# Editing a minibinder against a bacterial nuclear transport factor 2 family protein

The surface this binder covered runs along the target's first helix, over a loop bearing an arginine, and onto neighboring helices and strands. It mixes hydrophobic side chains with polar groups and exposed backbone. The target is a bacterial nuclear transport factor 2 family protein, and the binder was a helical miniprotein of 75 residues. All structures and binding effects here were computed with a model, not measured.

Target sequence: MTTAPVQVLQALLANPRDLANVKSVTTPDVTYVSLSEDNPELKRYLPWTGTNTGPEAIGRAFEGIGRAWETKAFEVREVIEQGDKVAMFGSFTYRGRQSGQEITSPFSLLAKLRDGKIHYLQFLEDTFGTSGTLGRPRS

Starting binder: QIYFLIFKNFTFFFMFDDDEDLSGKKRARLKKLRSYFSKALLQYARANEKGDKKKRDKIMSEIEKALDKIKRLLQ

Structure prediction before any mutation:
Amino acid sequence: MTTAPVQVLQALLANPRDLANVKSVTTPDVTYVSLSEDNPELKRYLPWTGTNTGPEAIGRAFEGIGRAWETKAFEVREVIEQGDKVAMFGSFTYRGRQSGQEITSPFSLLAKLRDGKIHYLQFLEDTFGTSGTLGRPRS
Amino acid sequence: QIYFLIFKNFTFFFMFDDDEDLSGKKRARLKKLRSYFSKALLQYARANEKGDKKKRDKIMSEIEKALDKIKRLLQ
């Protein structure tokens, strides 16, 4: 009997920058897809995006998000669980730390589990909206 | 129950990871509370799946106390 997928994902999201926590709920070869699977232009602005491997990639993504934005709200509104998969849908509100501008974006998360641990995690958002709240790289 | 309690508080966890105004002592305490909270979530889930109501309810009480401590810390 394994822990329900939604509960494993909840534990990850409760402390995603703590590598020990992330390793406790992910496989060593976990795939993390942040936004686009392969978008070099997006990666220039958001280096943690794209397809990544390993628990460290998840921690780096959330650290990068924290450096770029202050999170003002994060709401999960729908959760769908079937088999070894869980999907979450909701919205968040970010304030760009350089720009001071706020954006409310929808998000979704898809987690796929293997032996009670996340081996695949995908995060999606309104990239057009959130990118508009980024500050200039220099000045 | 635990499901809805946790989701109502997710903003809280994400919001304060990004707050640069926290003192070093508050940041260290918050880090410990978040670590405890994430472990307690998994322990609750395991107790619930095993049907161990006594252990599950004890862990829920611990989760609620941790949430209250985090809220007070951030006041």

Each design added edits to the working design, meaning the best so far, which at first was the starting binder. Edited positions always belong to the binder.

## His11, Ile14 and Ala42

The model suggested that histidine in place of Thr11, isoleucine in place of Phe14 and alanine in place of Leu42 left affinity far lower. Thr11 had hydrogen-bonded to the backbone of target Phe74, while binder Phe14 and Leu42 covered hydrophobic patches. No reliable pose emerged, and the three effects could not be separated.

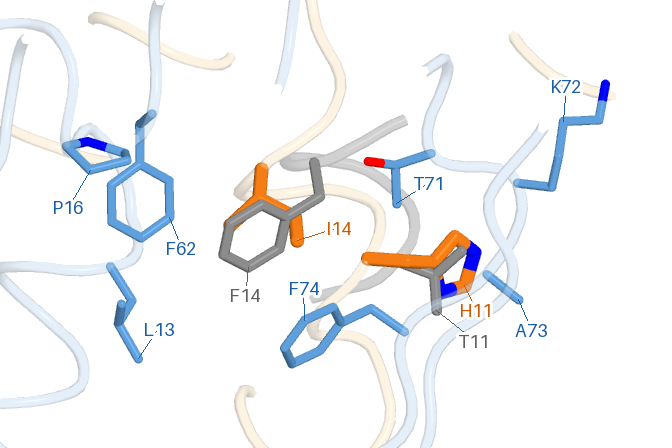
Isoleucine in place of Phe14 and histidine in place of Thr11, with old side chains gray, new ones orange, and target residues including Phe62 and Phe74 blue. The close-ups each come from a single predicted structure, whose polar contacts are dashed; the text counts only contacts that most of the models share.

## Arg14 and Arg49

Arginine in place of both Phe14 and Glu49 was expected to weaken the complex greatly. The model could not place this binder with confidence. Phe14 had rested among target Leu13, Phe62, Thr71 and Phe74, probably a poor setting for a charge.

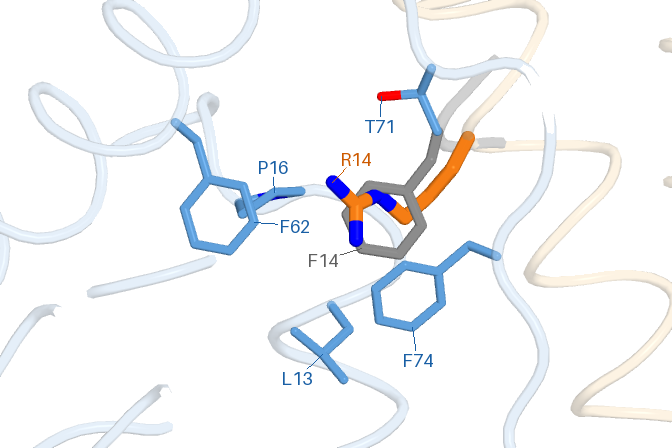
Arginine in place of Phe14, with target Leu13, Phe62 and Phe74.

## Leu14, Ser19 and Lys49

With leucine in place of Phe14, serine in place of Asp19 and lysine in place of Glu49, predicted association was about on par with the working design, which stayed. Leu14 still reached target Phe62 and Phe74, suggesting that a ring was not essential. Lys49 kept contact with target Thr2, and Ser19, in a loop, found no lasting partner.

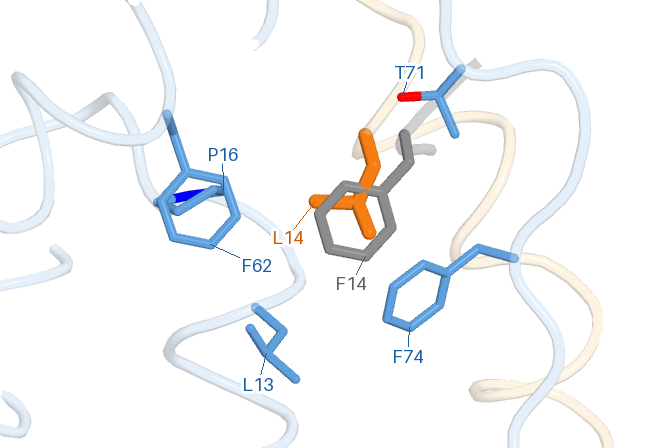
Leucine in place of Phe14, with target Leu13, Phe62 and Phe74.

## Glu34 and Lys49

For glutamate in place of Arg34 and lysine in place of Glu49, the model expected binding to fall sharply, and found no convincing pose. Arg34, on the second helix, had hydrogen-bonded to the backbone of target Ala14. Since Lys49 had just been tolerated, the charge reversal at position 34 was the likelier cause.

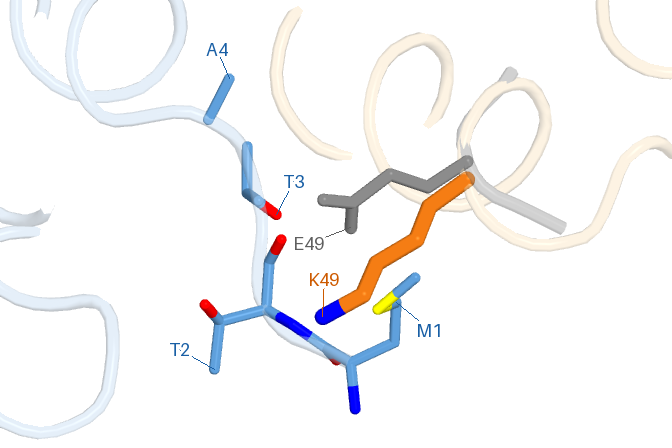
Lysine in place of Glu49, laid onto the earlier pose, with target Met1 through Ala4.

## Ile14, Thr20 and Lys45

Isoleucine in place of Phe14, threonine in place of Glu20 and lysine in place of Ala45 severely compromised predicted affinity, leaving the pose uncertain. Isoleucine branches closer to the backbone than leucine and may have fitted worse. Lysine may also have crowded target Thr3 and Gln7, where the small alanine had sat.

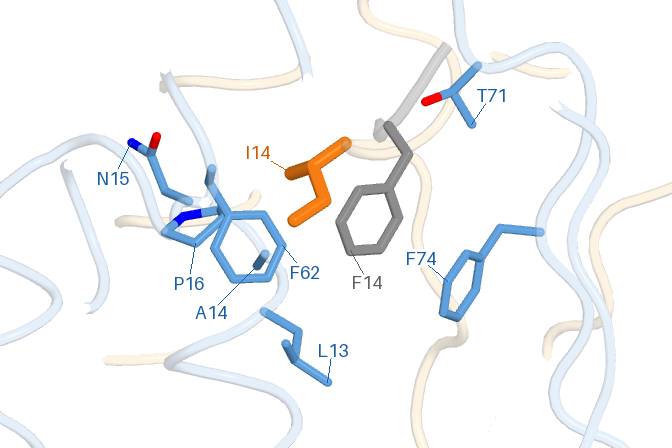
Isoleucine in place of Phe14, with target Leu13, Pro16, Phe62 and Phe74.

## Glu17 and Asn34

From what the model said, glutamate in place of Asp17 and asparagine in place of Arg34 likely diminished binding greatly. Asp17 had formed a salt bridge with target Arg17. A longer acid might have misaligned that pair, and asparagine might have fallen short of target Ala14, but there was no dependable pose to check.

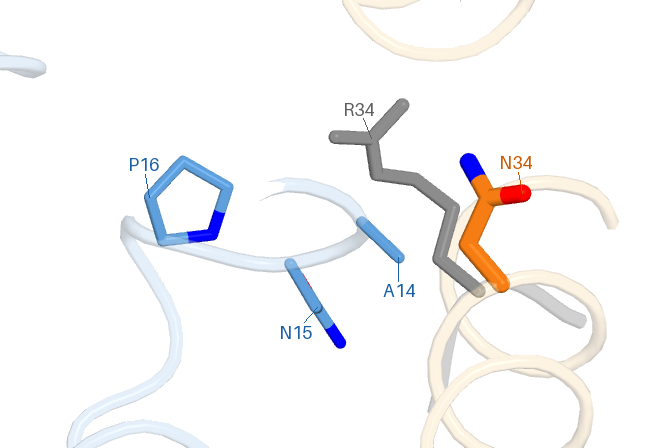
Asparagine in place of Arg34, with target Ala14, Asn15 and Pro16.

## Val6 and Ile41

The model suggested that valine in place of Ile6 and isoleucine in place of Leu41 left affinity higher, and both were carried forward. Leu41 had rested on target Ala11, whereas Ile41 also reached Gln7 and Gln10 of the same target helix. That wider coverage plausibly outweighed looser contact between Val6 and target Gln10, and between binder Phe37 and target Ala14.

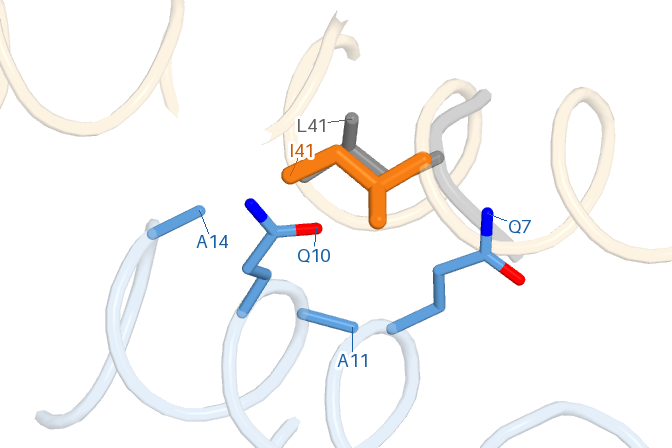
Isoleucine in place of Leu41, with target Gln7, Gln10 and Ala11.

## Leu15, Gln35 and Leu50

Leucine in place of Met15, glutamine in place of Ser35 and leucine in place of Lys50 were expected to weaken the complex. Gln35 gained a hydrogen bond to target Asp18, and the other two positions had only grazed the target, so the contacts did not explain the loss.

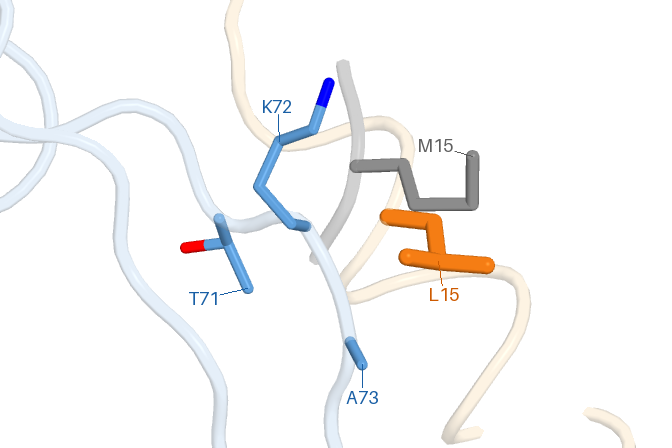
Leucine in place of Met15, with the old binder laid onto the new pose beside target Thr71, Lys72 and Ala73.

## Met3 and Tyr37

With methionine in place of Tyr3 and tyrosine in place of Phe37, modelled association was disfavored relative to the working design. Met3 still lay against target Val6, and Tyr37 settled onto target Ala14. Neither contact revealed a cause.

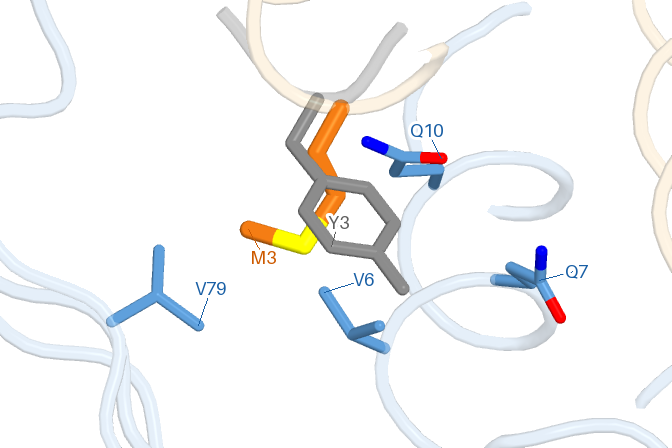
Methionine in place of Tyr3, with target Val6, Gln10 and Val79.

## Leu14, Pro35 and Glu50

For leucine in place of Phe14, proline in place of Ser35 and glutamate in place of Lys50, the model expected binding to fall steeply, with no trustworthy pose. Leu14 had been tolerated earlier, so suspicion fell on proline, which lacks a backbone amide hydrogen and may have disrupted the second helix.

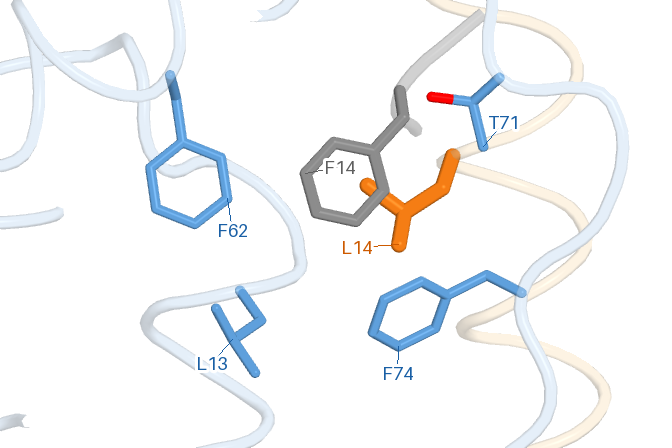
Leucine in place of Phe14, with target Leu13, Phe62, Thr71 and Phe74.

## Leu7 and Ala14

Leucine in place of Phe7 and alanine in place of Phe14 compromised predicted affinity. Leu7 kept target Val76 but lost target Gln10 and Met88, and the alanine only brushed target Leu13 and Phe62. Removing two rings from the first helix probably left hydrophobic surface poorly covered.

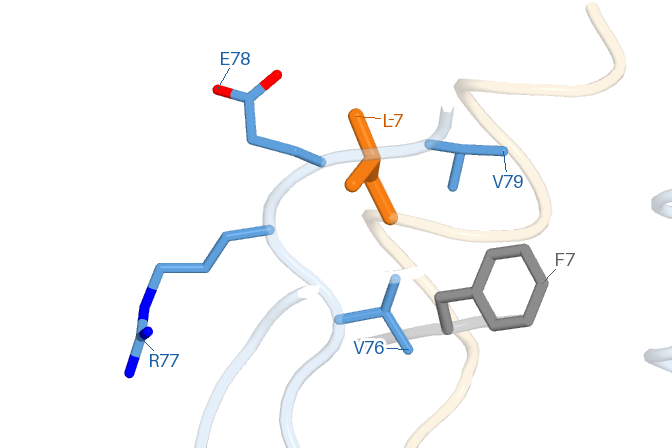
Leucine in place of Phe7, with the old binder laid onto the new pose beside target Val76 through Val79.

## Pro11 and Asn15

From what the model said, proline in place of Thr11 and asparagine in place of Met15 likely enhanced binding greatly. Both joined the working design.

Pro11 gave up threonine's hydrogen bond to target Phe74 and lay against target Thr71 and Lys72. Where methionine had made only glancing contact, Asn15 hydrogen-bonded to the backbone of target Thr71, a natural pairing for an amide and an exposed strand. Binder Phe7 also gained target Leu13 and Phe74, so the pair may have reseated the first helix.

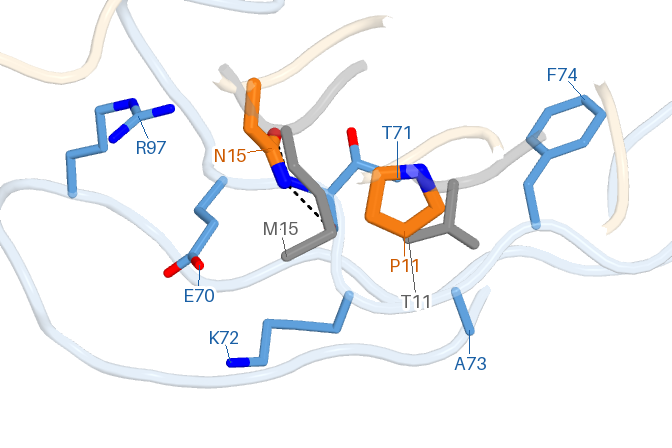
Proline in place of Thr11 and asparagine in place of Met15, with target Glu70 through Phe74.

## Met3 and Leu10

The model suggested that methionine in place of Tyr3 and leucine in place of Phe10 left affinity lower. Met3 kept a backbone hydrogen bond to target Gln10, and Leu10 traded target Thr71 for target Leu13. Contacts elsewhere were both gained and lost, leaving no clear explanation.

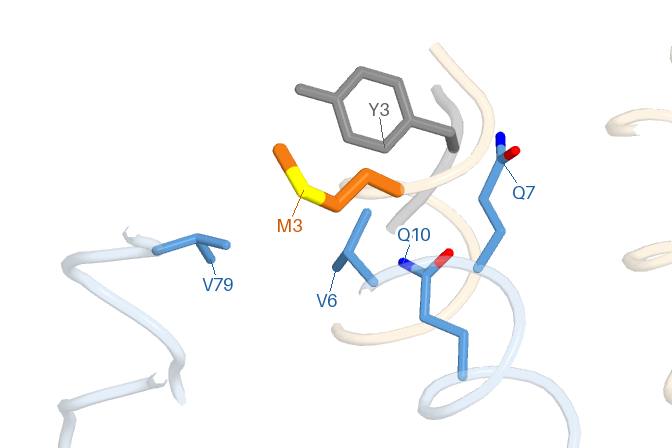
Methionine in place of Tyr3, with target Val6, Gln7 and Gln10.

## Leu10, Trp14 and Gly45

Leucine in place of Phe10, tryptophan in place of Phe14 and glycine in place of Ala45 were expected to strengthen the complex, and all three were kept.

Trp14 nestled against target Pro16, Phe62, Thr71 and Phe74 and hydrogen-bonded to the backbone of target Leu13, something a phenylalanine ring cannot do. Leu10 touched target Leu13, Ala14 and Phe74, perhaps leaving room for the larger ring, while Gly45 loosened contact with target Gln7. Tryptophan was a plausible contributor, though never tested alone.

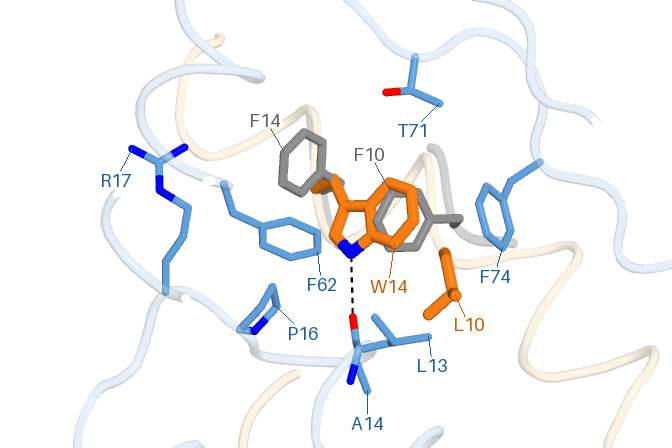
Tryptophan in place of Phe14 and leucine in place of Phe10, with target Leu13, Pro16, Phe62 and Phe74.

## Tyr17, Lys64 and Gln69

With tyrosine in place of Asp17, lysine in place of Glu64 and glutamine in place of Lys69, predicted association was strongly disfavored relative to the working design. Target Arg17 lost its salt bridges to binder Asp17 and Asp18. That seemed the likeliest cause, since the two third-helix positions had no stable contact before or after.

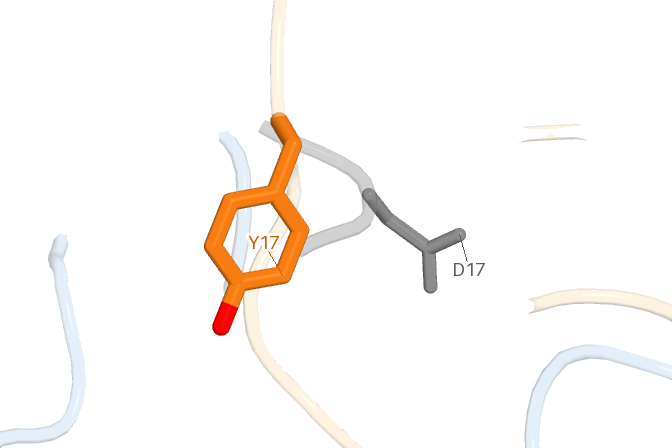
Tyrosine in place of Asp17, with the old binder laid onto the new pose and no target residue near enough to draw.

## Met3, Tyr17 and Thr38

For methionine in place of Tyr3, tyrosine in place of Asp17 and threonine in place of Ser38, the model expected binding to fall a long way. Thr38 preserved the hydrogen bond to target Asn21, and both it and Met3 added packing. Tyr17 hydrogen-bonded to target Asn15 but could not form a salt bridge, a loss that may have outweighed those gains.

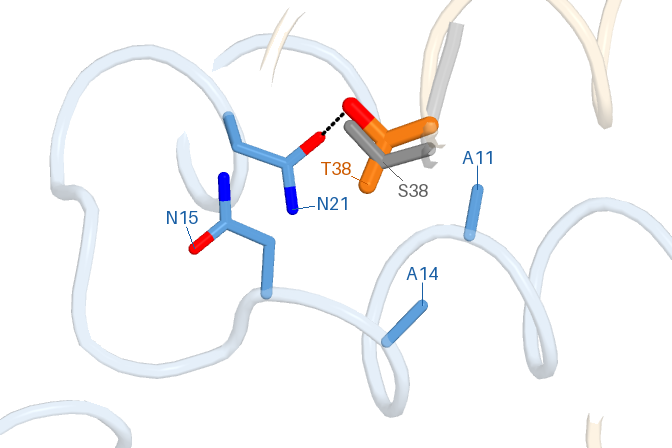
Threonine in place of Ser38, with target Ala14, Asn15 and Asn21.

## Ile16 and Tyr17

Isoleucine in place of Phe16 and tyrosine in place of Asp17 reduced predicted affinity. Neither residue at position 16 engaged the target consistently. Tyr17 lay against target Arg17 without pairing its charge, again implicating the missing acid, although binder Ser38 also lost its hydrogen bond to target Asn21.

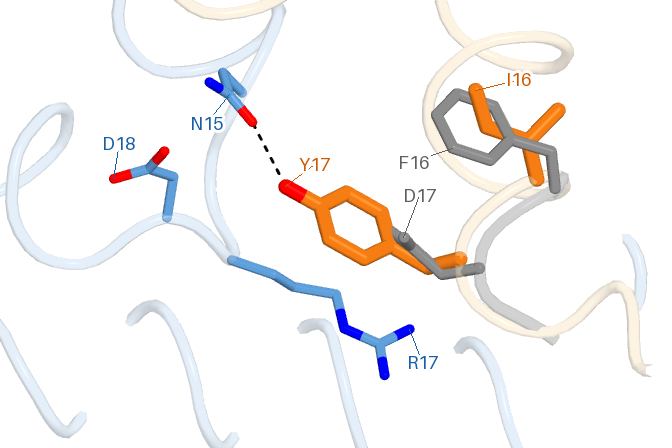
Tyrosine in place of Asp17 and isoleucine in place of Phe16, with target Asn15, Arg17 and Asp18.

## His3, Tyr13 and Gln34

From what the model said, histidine in place of Tyr3, tyrosine in place of Phe13 and glutamine in place of Arg34 likely diminished binding severely. His3 lost hold of target Val6, Tyr13 moved from target Ala14 to target Thr71, and Gln34 hydrogen-bonded to the backbone of target Ala14 instead of to target Asn15. Binder Phe7 also left target Val76 and Met88, suggesting that the first helix had shifted.

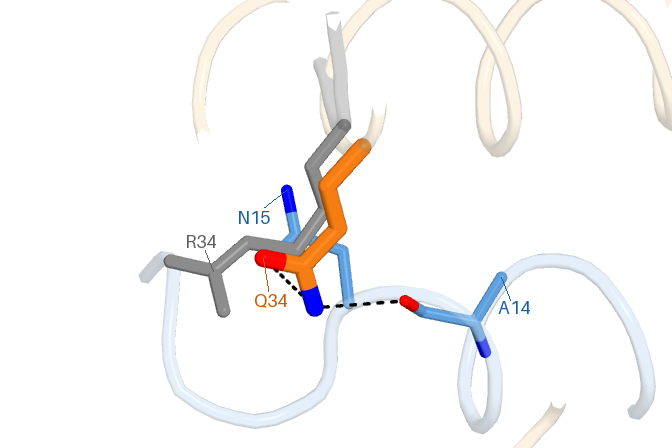
Glutamine in place of Arg34, with target Ala14 and Asn15.

## What this target wants from a binder

The best design overall was the one that introduced Leu10, Trp14 and Gly45, on top of Val6, Ile41, Pro11 and Asn15. Its predicted binding was far better than the starting binder's.

Final binder: QIYFLVFKNLPFFWNFDDDEDLSGKKRARLKKLRSYFSKAILQYGRANEKGDKKKRDKIMSEIEKALDKIKRLLQ

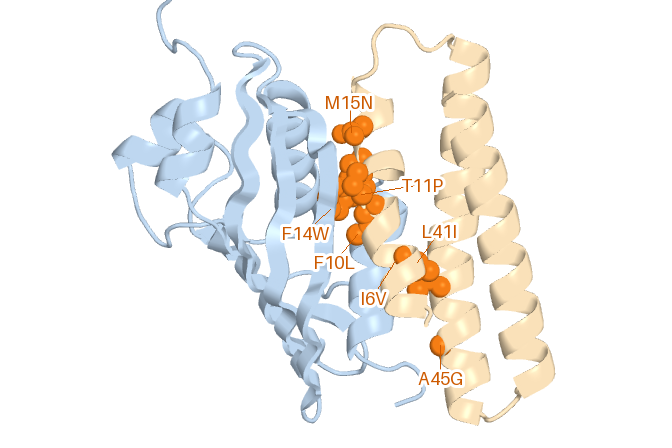
The whole final complex, with the target pale blue, the binder pale orange and side chains that differ from the start as orange spheres.

The predictions favored a hydrophobic face on the binder's first helix: Tyr3 on target Val6, Phe7 on target Val76 and Met88, and Leu10, Pro11 and Trp14 around target Phe74. Beside it, they favored hydrogen bonds from binder Trp14 and Asn15 to the target's backbone, and aspartates at binder positions 17 and 18 facing target Arg17. On the second helix, they favored aliphatic Ile41 and Leu42 over target Ala11, with Arg34 and Ser38 hydrogen-bonding to target Asn15 and Asn21.

They disfavored designs with a charged, tiny or beta-branched residue at binder position 14, proline at 35, or any tested replacement for Tyr3, Asp17 or Arg34. Because edits always came in groups, these preferences remain inferences, firmest where the pattern recurred.